# Designing a minibinder against Vps26

A phenylalanine on a β-strand, flanked by a tyrosine and several basic residues, marks this site on vacuolar protein sorting-associated protein 26 (Vps26) from Trebouxiophyceae. All structures and binding outcomes described here come from computation, and none has been measured.

Target sequence: MNKLLGGLGIGSTCSIQLDFHRGDGTAVPTASIKSPRSGRRDDRDDLPLFKSKETVAGTVKVTPIPGKRVEHSGIRVQLVGEIELASERGYPHEFLSLVRDLAAPGDLPAQQSFPFSFENVEMQHDSYLGLKVRLRYLLRVTVSRGLGQSTSKDFPFWVRNYRPTPPLGDPIKMEVGIEDCLHIEFEYDSPNFHLDDVVIGRIYFLLVRVKIKHMELEIKRRESVGAGAQARAESDTVAKFEIMDGAPTRGEVIPIRLHLAPYDLSPTVENVHNRFSVKYFLNLVLVDEEDRRYFKQQEIFVYRKEGAAPAPTVLLDGKRHPLPRALVAAPGRQPHSAAGKQSVPETDDELA

Starting binder: MSLFVEVDGEILKELGIDFDELMNAVYDAAEDFKDSPDKKISSSQLNKRVKEKYPEFYALLAKKYGGEENIFNVFNIDEEE

A model of the two together, with the target as the first chain:
Amino acid sequence: MNKLLGGLGIGSTCSIQLDFHRGDGTAVPTASIKSPRSGRRDDRDDLPLFKSKETVAGTVKVTPIPGKRVEHSGIRVQLVGEIELASERGYPHEFLSLVRDLAAPGDLPAQQSFPFSFENVEMQHDSYLGLKVRLRYLLRVTVSRGLGQSTSKDFPFWVRNYRPTPPLGDPIKMEVGIEDCLHIEFEYDSPNFHLDDVVIGRIYFLLVRVKIKHMELEIKRRESVGAGAQARAESDTVAKFEIMDGAPTRGEVIPIRLHLAPYDLSPTVENVHNRFSVKYFLNLVLVDEEDRRYFKQQEIFVYRKEGAAPAPTVLLDGKRHPLPRALVAAPGRQPHSAAGKQSVPETDDELA
Amino acid sequence: MSLFVEVDGEILKELGIDFDELMNAVYDAAEDFKDSPDKKISSSQLNKRVKEKYPEFYALLAKKYGGEENIFNVFNIDEEE
Repeated sequence: MNKLLGGLGIGSTCSIQLDFHRGDGTAVPTASIKSPRSGRRDDRDDLPLFKSKETVAGTVKVTPIPGKRVEHSGIRVQLVGEIELASERGYPHEFLSLVRDLAAPGDLPAQQSFPFSFENVEMQHDSYLGLKVRLRYLLRVTVSRGLGQSTSKDFPFWVRNYRPTPPLGDPIKMEVGIEDCLHIEFEYDSPNFHLDDVVIGRIYFLLVRVKIKHMELEIKRRESVGAGAQARAESDTVAKFEIMDGAPTRGEVIPIRLHLAPYDLSPTVENVHNRFSVKYFLNLVLVDEEDRRYFKQQEIFVYRKEGAAPAPTVLLDGKRHPLPRALVAAPGRQPHSAAGKQSVPETDDELA
Repeated sequence: MSLFVEVDGEILKELGIDFDELMNAVYDAAEDFKDSPDKKISSSQLNKRVKEKYPEFYALLAKKYGGEENIFNVFNIDEEE
């Protein structure tokens, strides 16, 4: 379905189209956002991209279906921000609702265009497409016919917000040990990472009397739905980095270099409208030769850094043209770490 | 929280339990102790909380472990963070 083209409902008397513009009339940048659950094209469509406090403007076109008369009791456009939980499909929570009346009651004998503008819109929450939660923004155009009857069409858009780099904190140390058997330290410089950052650290093997056959570092995303004691969490593994396949030597130090850019992460959020949180963890996993598994997690904070916005696309002469300057991350390269290789974990068994 | 946890991979395989799901349940339970003044969690505390939050999941594992009270072994290291 082409989202910016007119919609046709069986039994409708008109079709509705909407074109987004900037306040100055220029094209709006677009972006794609990947859904970790779906993998479907719908969730990856290029949509107009905004950030908080921008103007969301455009033009609505309403076209009568040939042979139909459009008598309406008003035409309006609504800017909607909503959170939909998988447990409550069909009952999204609207946390943002702004309205503009485009036309008073009357007749629509031919196609008519209605400009609109929502200025300085507070859209503090990023668009989020998660496992059990969707936070979405859209424009809803409604042609009312009275007595609760209407024709509506939704035109989605994305919101991404940016943060300055947090102050540099103290280095972090993940330490694991079993008395007289195992003592490993993973040291890294900061708990805060921007979306295109590189996790740089070192693993020290201080004591290794357990034969380890496999060791990996993972990035886990934990999505919590609900609030307080009622919250239920679900996690997916966003990234896997094999540190080693085989037994380490005592005293060995392994450098770690894990690039985050390939994983299209979303920022950490906490307690969004008392409905959900998204947190990230570094997870160290060890497997010994008896297939015993050991694991330890350490929380990290992920943010979208100012100046890391994706390259825009523009619509010129009815065709979309990319205007990219190289992405902020190194192009398509593997981690340089001698200890392992970076991978994107499979999500097949997490599809629902 | 400095929580290092051990579990038998052969038992997980026999029960068809996904290791990622197990890790998620364990750390979700451990999260309830993040504001503890001690900043430590015992094997007993972890197992009890996992049993409370995920009773059917814990019961499945407990059957294979012969009904043991502490299925998850917790190894604490000195509070050096």

In the starting model, the binder's first strand pairs with the target strand carrying Phe295, while its second helix covers the ring. Each step mutates the reference, meaning the best design so far, and is judged against it. Residues named with numbers up to 81 are the binder's, and higher numbers are the target's.

## The cover over Phe295 and the two binder strands

What does lysine in place of Leu22 do?

Result: The mutation is predicted to be severely damaging. Leu22, in the second helix, rests against target Phe295, and with lysine there the binder cannot be placed reliably. A charge is probably costly in this nonpolar cluster.

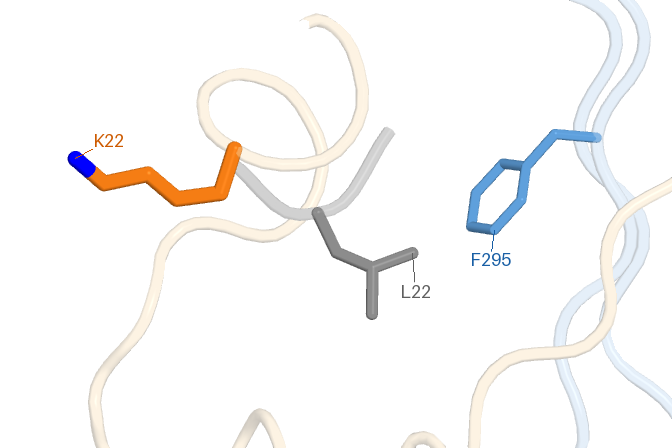
Lysine (orange) in place of Leu22 (gray), with target Phe295 (blue). Each close-up shows one of several predicted models, with close polar atoms joined by dashes; the text follows the consensus of the predictions, so the two can differ.

What about valine in place of both Ser2 and Phe75?

Result: The pair is predicted to be damaging, and the binding geometry becomes uncertain. In the reference, Ser2 in the N-terminal loop only grazes target Lys296, while Phe75 in the second strand lies against Ile178. This step cannot separate their effects.

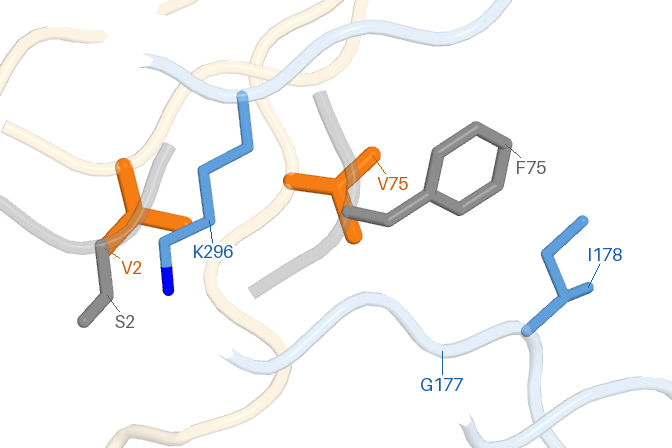
Valine in place of Ser2 and Phe75, with target Gly177, Ile178 and Lys296.

How does isoleucine in place of Phe75 fare?

Result: This single mutation is predicted to be damaging, again leaving no dependable complex. Hydrophobicity alone seems insufficient beside target Ile178, where the reach or flat face of the ring may matter.

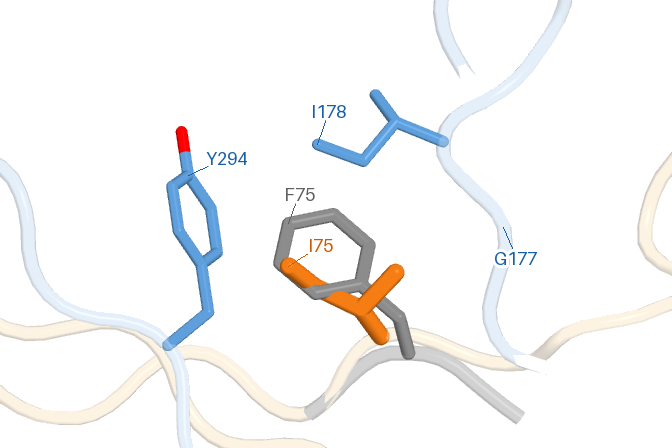
Isoleucine in place of Phe75, with target Gly177, Ile178 and Tyr294.

What happens with threonine in place of Val5?

Result: It is predicted to be highly damaging. Val5, in the first strand, forms a backbone hydrogen bond with target Phe295 and also nestles against it. The variant has no convincing bound arrangement. Since threonine has nearly the shape of valine, the likely problem is its hydroxyl in nonpolar surroundings.

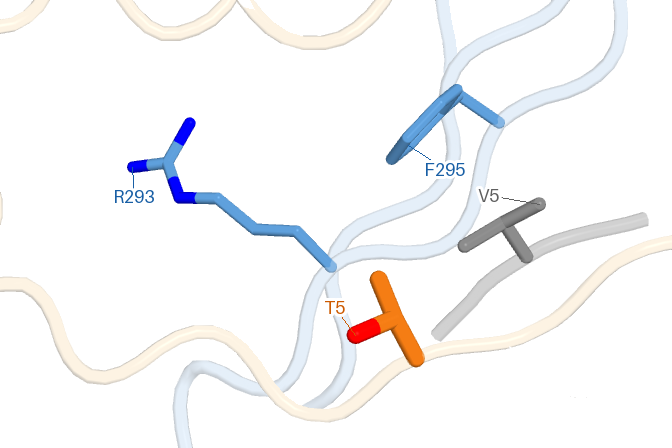
Threonine in place of Val5, overlaid on the reference pose, with target Arg293 and Phe295.

## The N-terminus and the charged rim

What follows from aspartate in place of Met1?

Result: The mutation is predicted to be strongly damaging, with no trustworthy placement of the binder. Met1 only brushes target Gln297 and Gln298, so its contacts do not explain an effect this large.

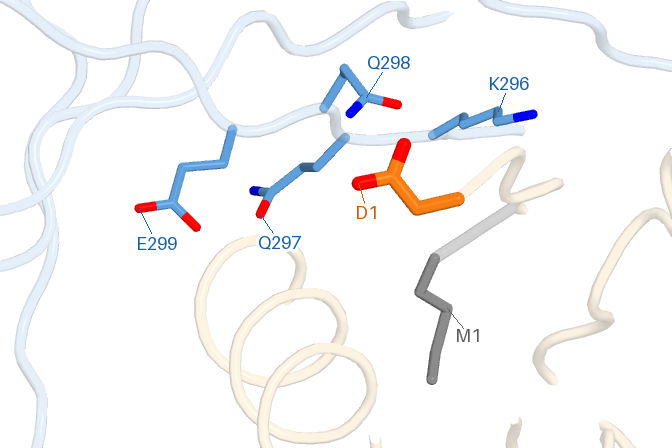
Aspartate in place of Met1, overlaid on the reference pose, with target Lys296 through Glu299.

And arginine in place of both Ser2 and Glu31?

Result: Together they are predicted to be severely damaging, and the complex is no longer well defined. In the reference, Ser2 lies near target Lys296, and Glu31 in the second helix forms a salt bridge with Lys279, though it is also close to Glu299. Either arginine might be repelled by the neighboring lysine, but neither is tested alone.

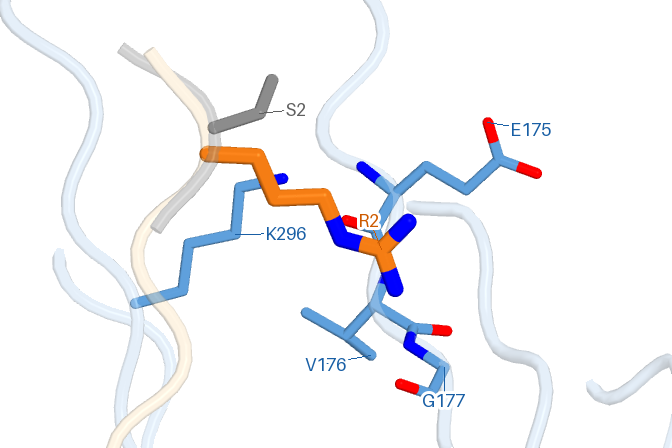
Arginine in place of Ser2, overlaid on the reference pose, with target Glu175, Val176, Gly177 and Lys296.

## The paired strand and the face of the second helix

What does arginine in place of Glu6 bring?

Result: It is predicted to be advantageous, and the variant becomes the reference. Glu6, in the first strand, forms a salt bridge with target Arg292 and leans on Tyr294. Arginine gives up the bridge but lies against both residues. Its long chain and flat guanidinium group may pack well enough to outweigh the like charge.

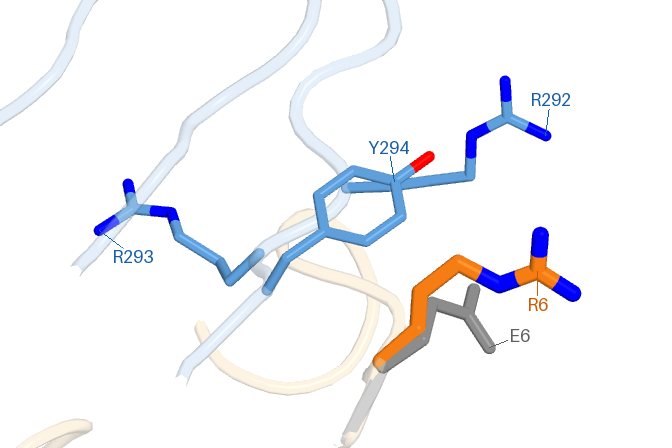
Arginine in place of Glu6, with target Arg292, Arg293 and Tyr294.

How does the design respond to glutamine in place of Met23?

Result: This mutation is predicted to be advantageous and is carried forward. Like methionine, glutamine reaches from the second helix to target Phe295, but its amide adds a hydrogen bond to Asn283. That plausibly suits the polar border of the patch, even though binder Asn24 loses its hydrogen bond to Lys220 and its contact with Ser235.

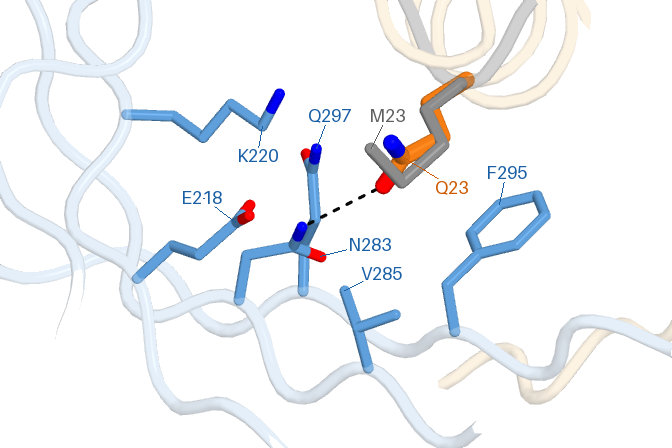
Glutamine in place of Met23, with target residues including Lys220, Asn283, Val285 and Phe295.

What comes of proline in place of Asp8, with lysine in place of Phe75?

Result: The combination is predicted to be highly damaging and yields no credible complex, so it is dropped. Asp8, at the end of the first strand, scarcely reaches target Asp291. Proline could distort the backbone there, and lysine could be a poor partner for Ile178, where Phe75 rests. Either or both may be responsible.

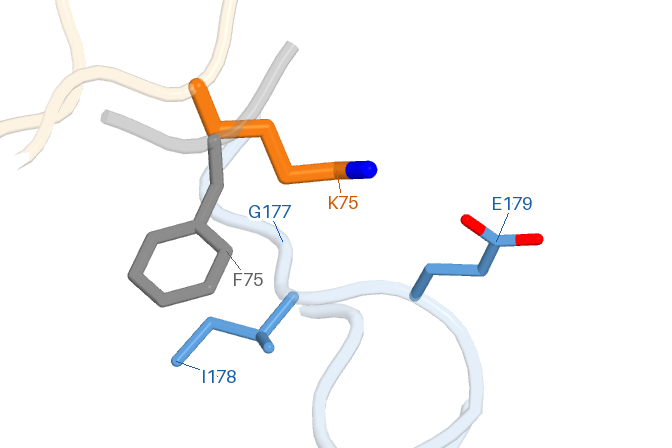
Lysine in place of Phe75, with target Gly177, Ile178 and Glu179.

What about tyrosine in place of Arg6, with glutamate in place of Val26?

Result: This step is predicted to be severely damaging, leaving the binder's position unresolved and the reference unchanged. It removes the arginine lying on target Arg292 and Tyr294, and puts a charge where Val26, in the second helix, meets Phe295. Burying a carboxylate is a plausible cause, but the tyrosine cannot be cleared.

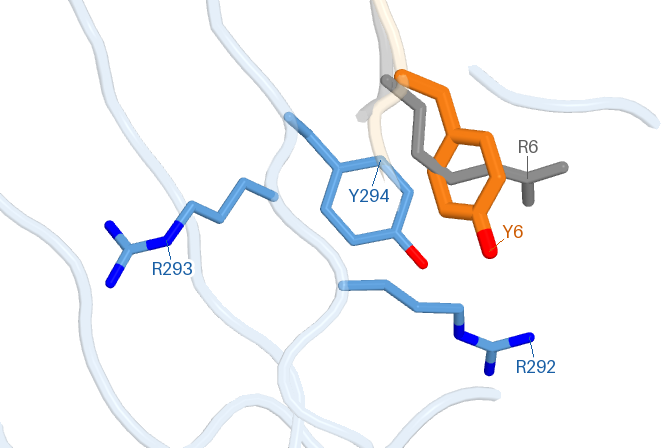
Tyrosine in place of Arg6, with target Arg292, Arg293 and Tyr294.

## The first helix and the neighbors of Phe295

How do glutamate in place of Leu12 and leucine in place of Val26 fare?

Result: They are predicted to be damaging and are not kept. Leu12, in the first helix, hardly contacts target Arg293, whereas glutamate forms a salt bridge with it. Leu26 still meets Phe295, and binder Val7 joins it, but Leu22 loses that contact and Phe19 loses target Val285. The larger leucine may crowd the cluster, although its effect is not isolated.

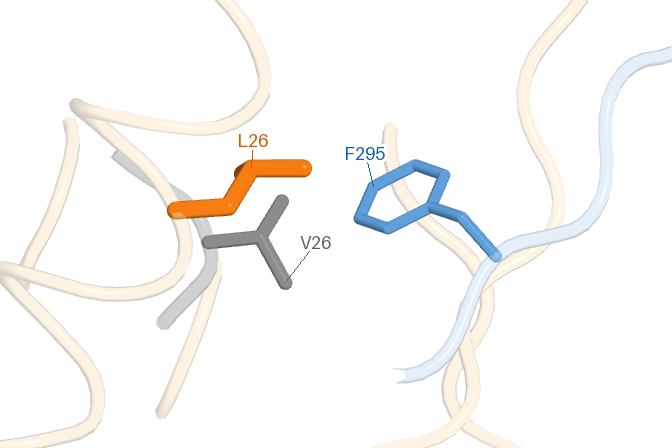
Leucine in place of Val26, with target Phe295.

What does alanine in place of Val5 do?

Result: It is predicted to be tolerated, with essentially no change, so the reference stands. Alanine keeps both the backbone hydrogen bond and the packing with target Phe295. Set beside the threonine result, this suggests that nonpolar character matters more here than bulk.

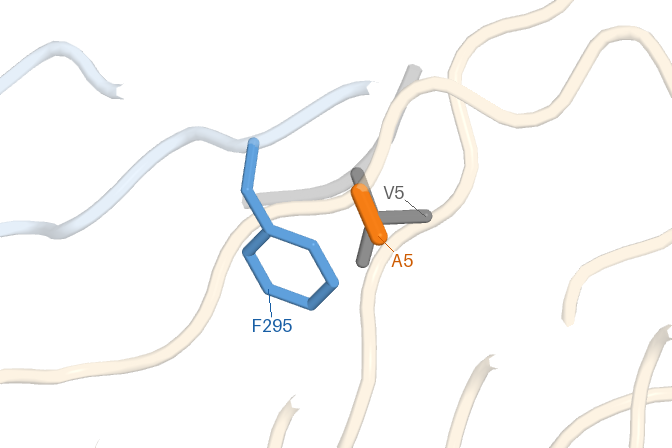
Alanine in place of Val5, with target Phe295.

What if alanine in place of Val5 comes with lysine in place of Glu10?

Result: The pair is predicted to be advantageous, and both mutations enter the reference. Ala5 preserves the contacts with target Phe295, and binder Asn24 regains Ser235. Because alanine alone is neutral, the gain points to Lys10 in the first helix, at least alongside Ala5. Glu10 grazes target Asp291, and lysine grazes both Glu290 and Asp291, so a better charge match is a reasonable explanation even without a salt bridge.

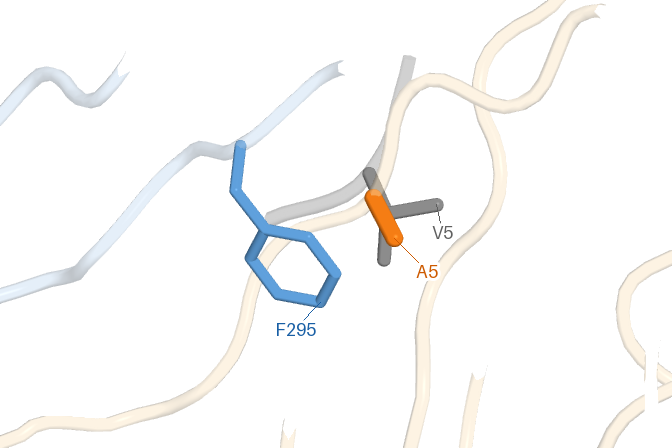
Alanine in place of Val5 in the double mutant, with target Phe295.

## The N-terminal loop and the edge of the second helix

What happens with proline in place of Leu3 and glutamine in place of Asp28?

Result: These mutations are predicted to be advantageous and are both retained. Neither position makes much contact. Pro3 stays near target Phe295 and Lys296 but leaves Gln297, while position 28 shifts from skimming Ala231, Arg232 and Ala233 to skimming Arg222 and Ala233.

Elsewhere, binder Ser2 trades its hydrogen bond to Lys296 for one to the backbone of Gln297, and Tyr27 gains one to the backbone of Lys296. Glu31 loses its salt bridge with Lys279, and Lys53 is no longer near the like charge of Arg232. The benefit may come from this resettling, and cannot be assigned to either mutation.

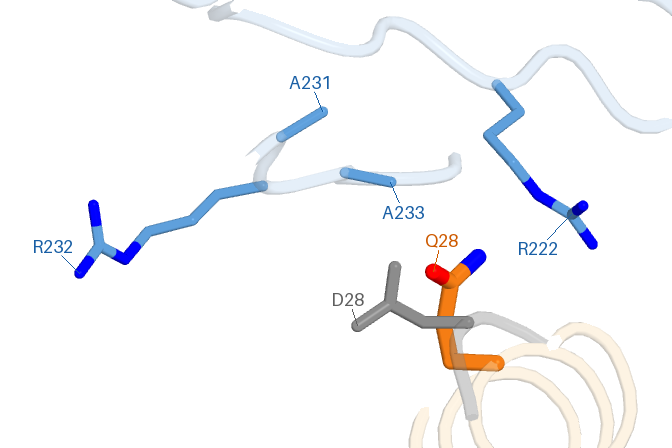
Glutamine in place of Asp28, with target Arg222, Ala231, Arg232 and Ala233.

## The whole interface

The best design carries Pro3, Ala5, Arg6, Lys10, Gln23 and Gln28, which together are predicted to be strongly advantageous over the start.

Final binder: MSPFARVDGKILKELGIDFDELQNAVYQAAEDFKDSPDKKISSSQLNKRVKEKYPEFYALLAKKYGGEENIFNVFNIDEEE

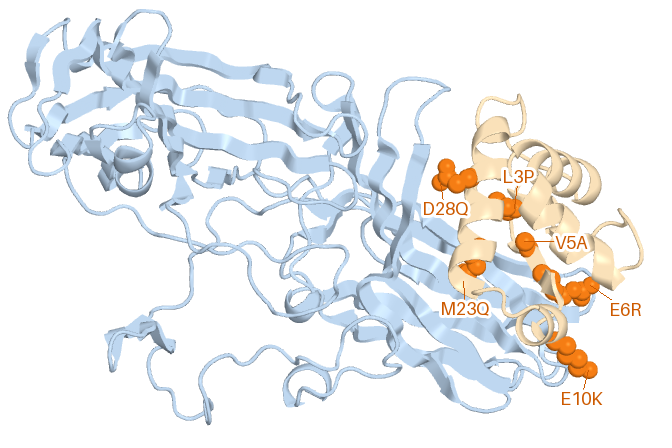
The final complex, with the target in pale blue, the binder in pale orange and the side chains that differ from the start as orange spheres.

The predictions favor a binder that extends the target's sheet, with backbone hydrogen bonds from positions 5, 7 and 9 to Phe295, Arg293 and Asp291. In the model, Phe19, Leu22, Val26 and Tyr27 enclose target Phe295, while Phe4, Phe75 and Ile77 cover the stretch from Glu175 to Ile178. Position 5 does best with a small nonpolar side chain, and position 75 with its aromatic ring.

Around this core, the predictions prefer glutamine at 23 to reach target Asn283, arginine at 6 along Arg292 and Tyr294, and lysine at 10 near Glu290 and Asp291. They disfavor lysine at 22, threonine at 5, aspartate at 1 and, less certainly, a charged or larger residue at 26. An added salt bridge does not ensure better predicted binding, so keeping the packing around Phe295 intact appears the safer guide.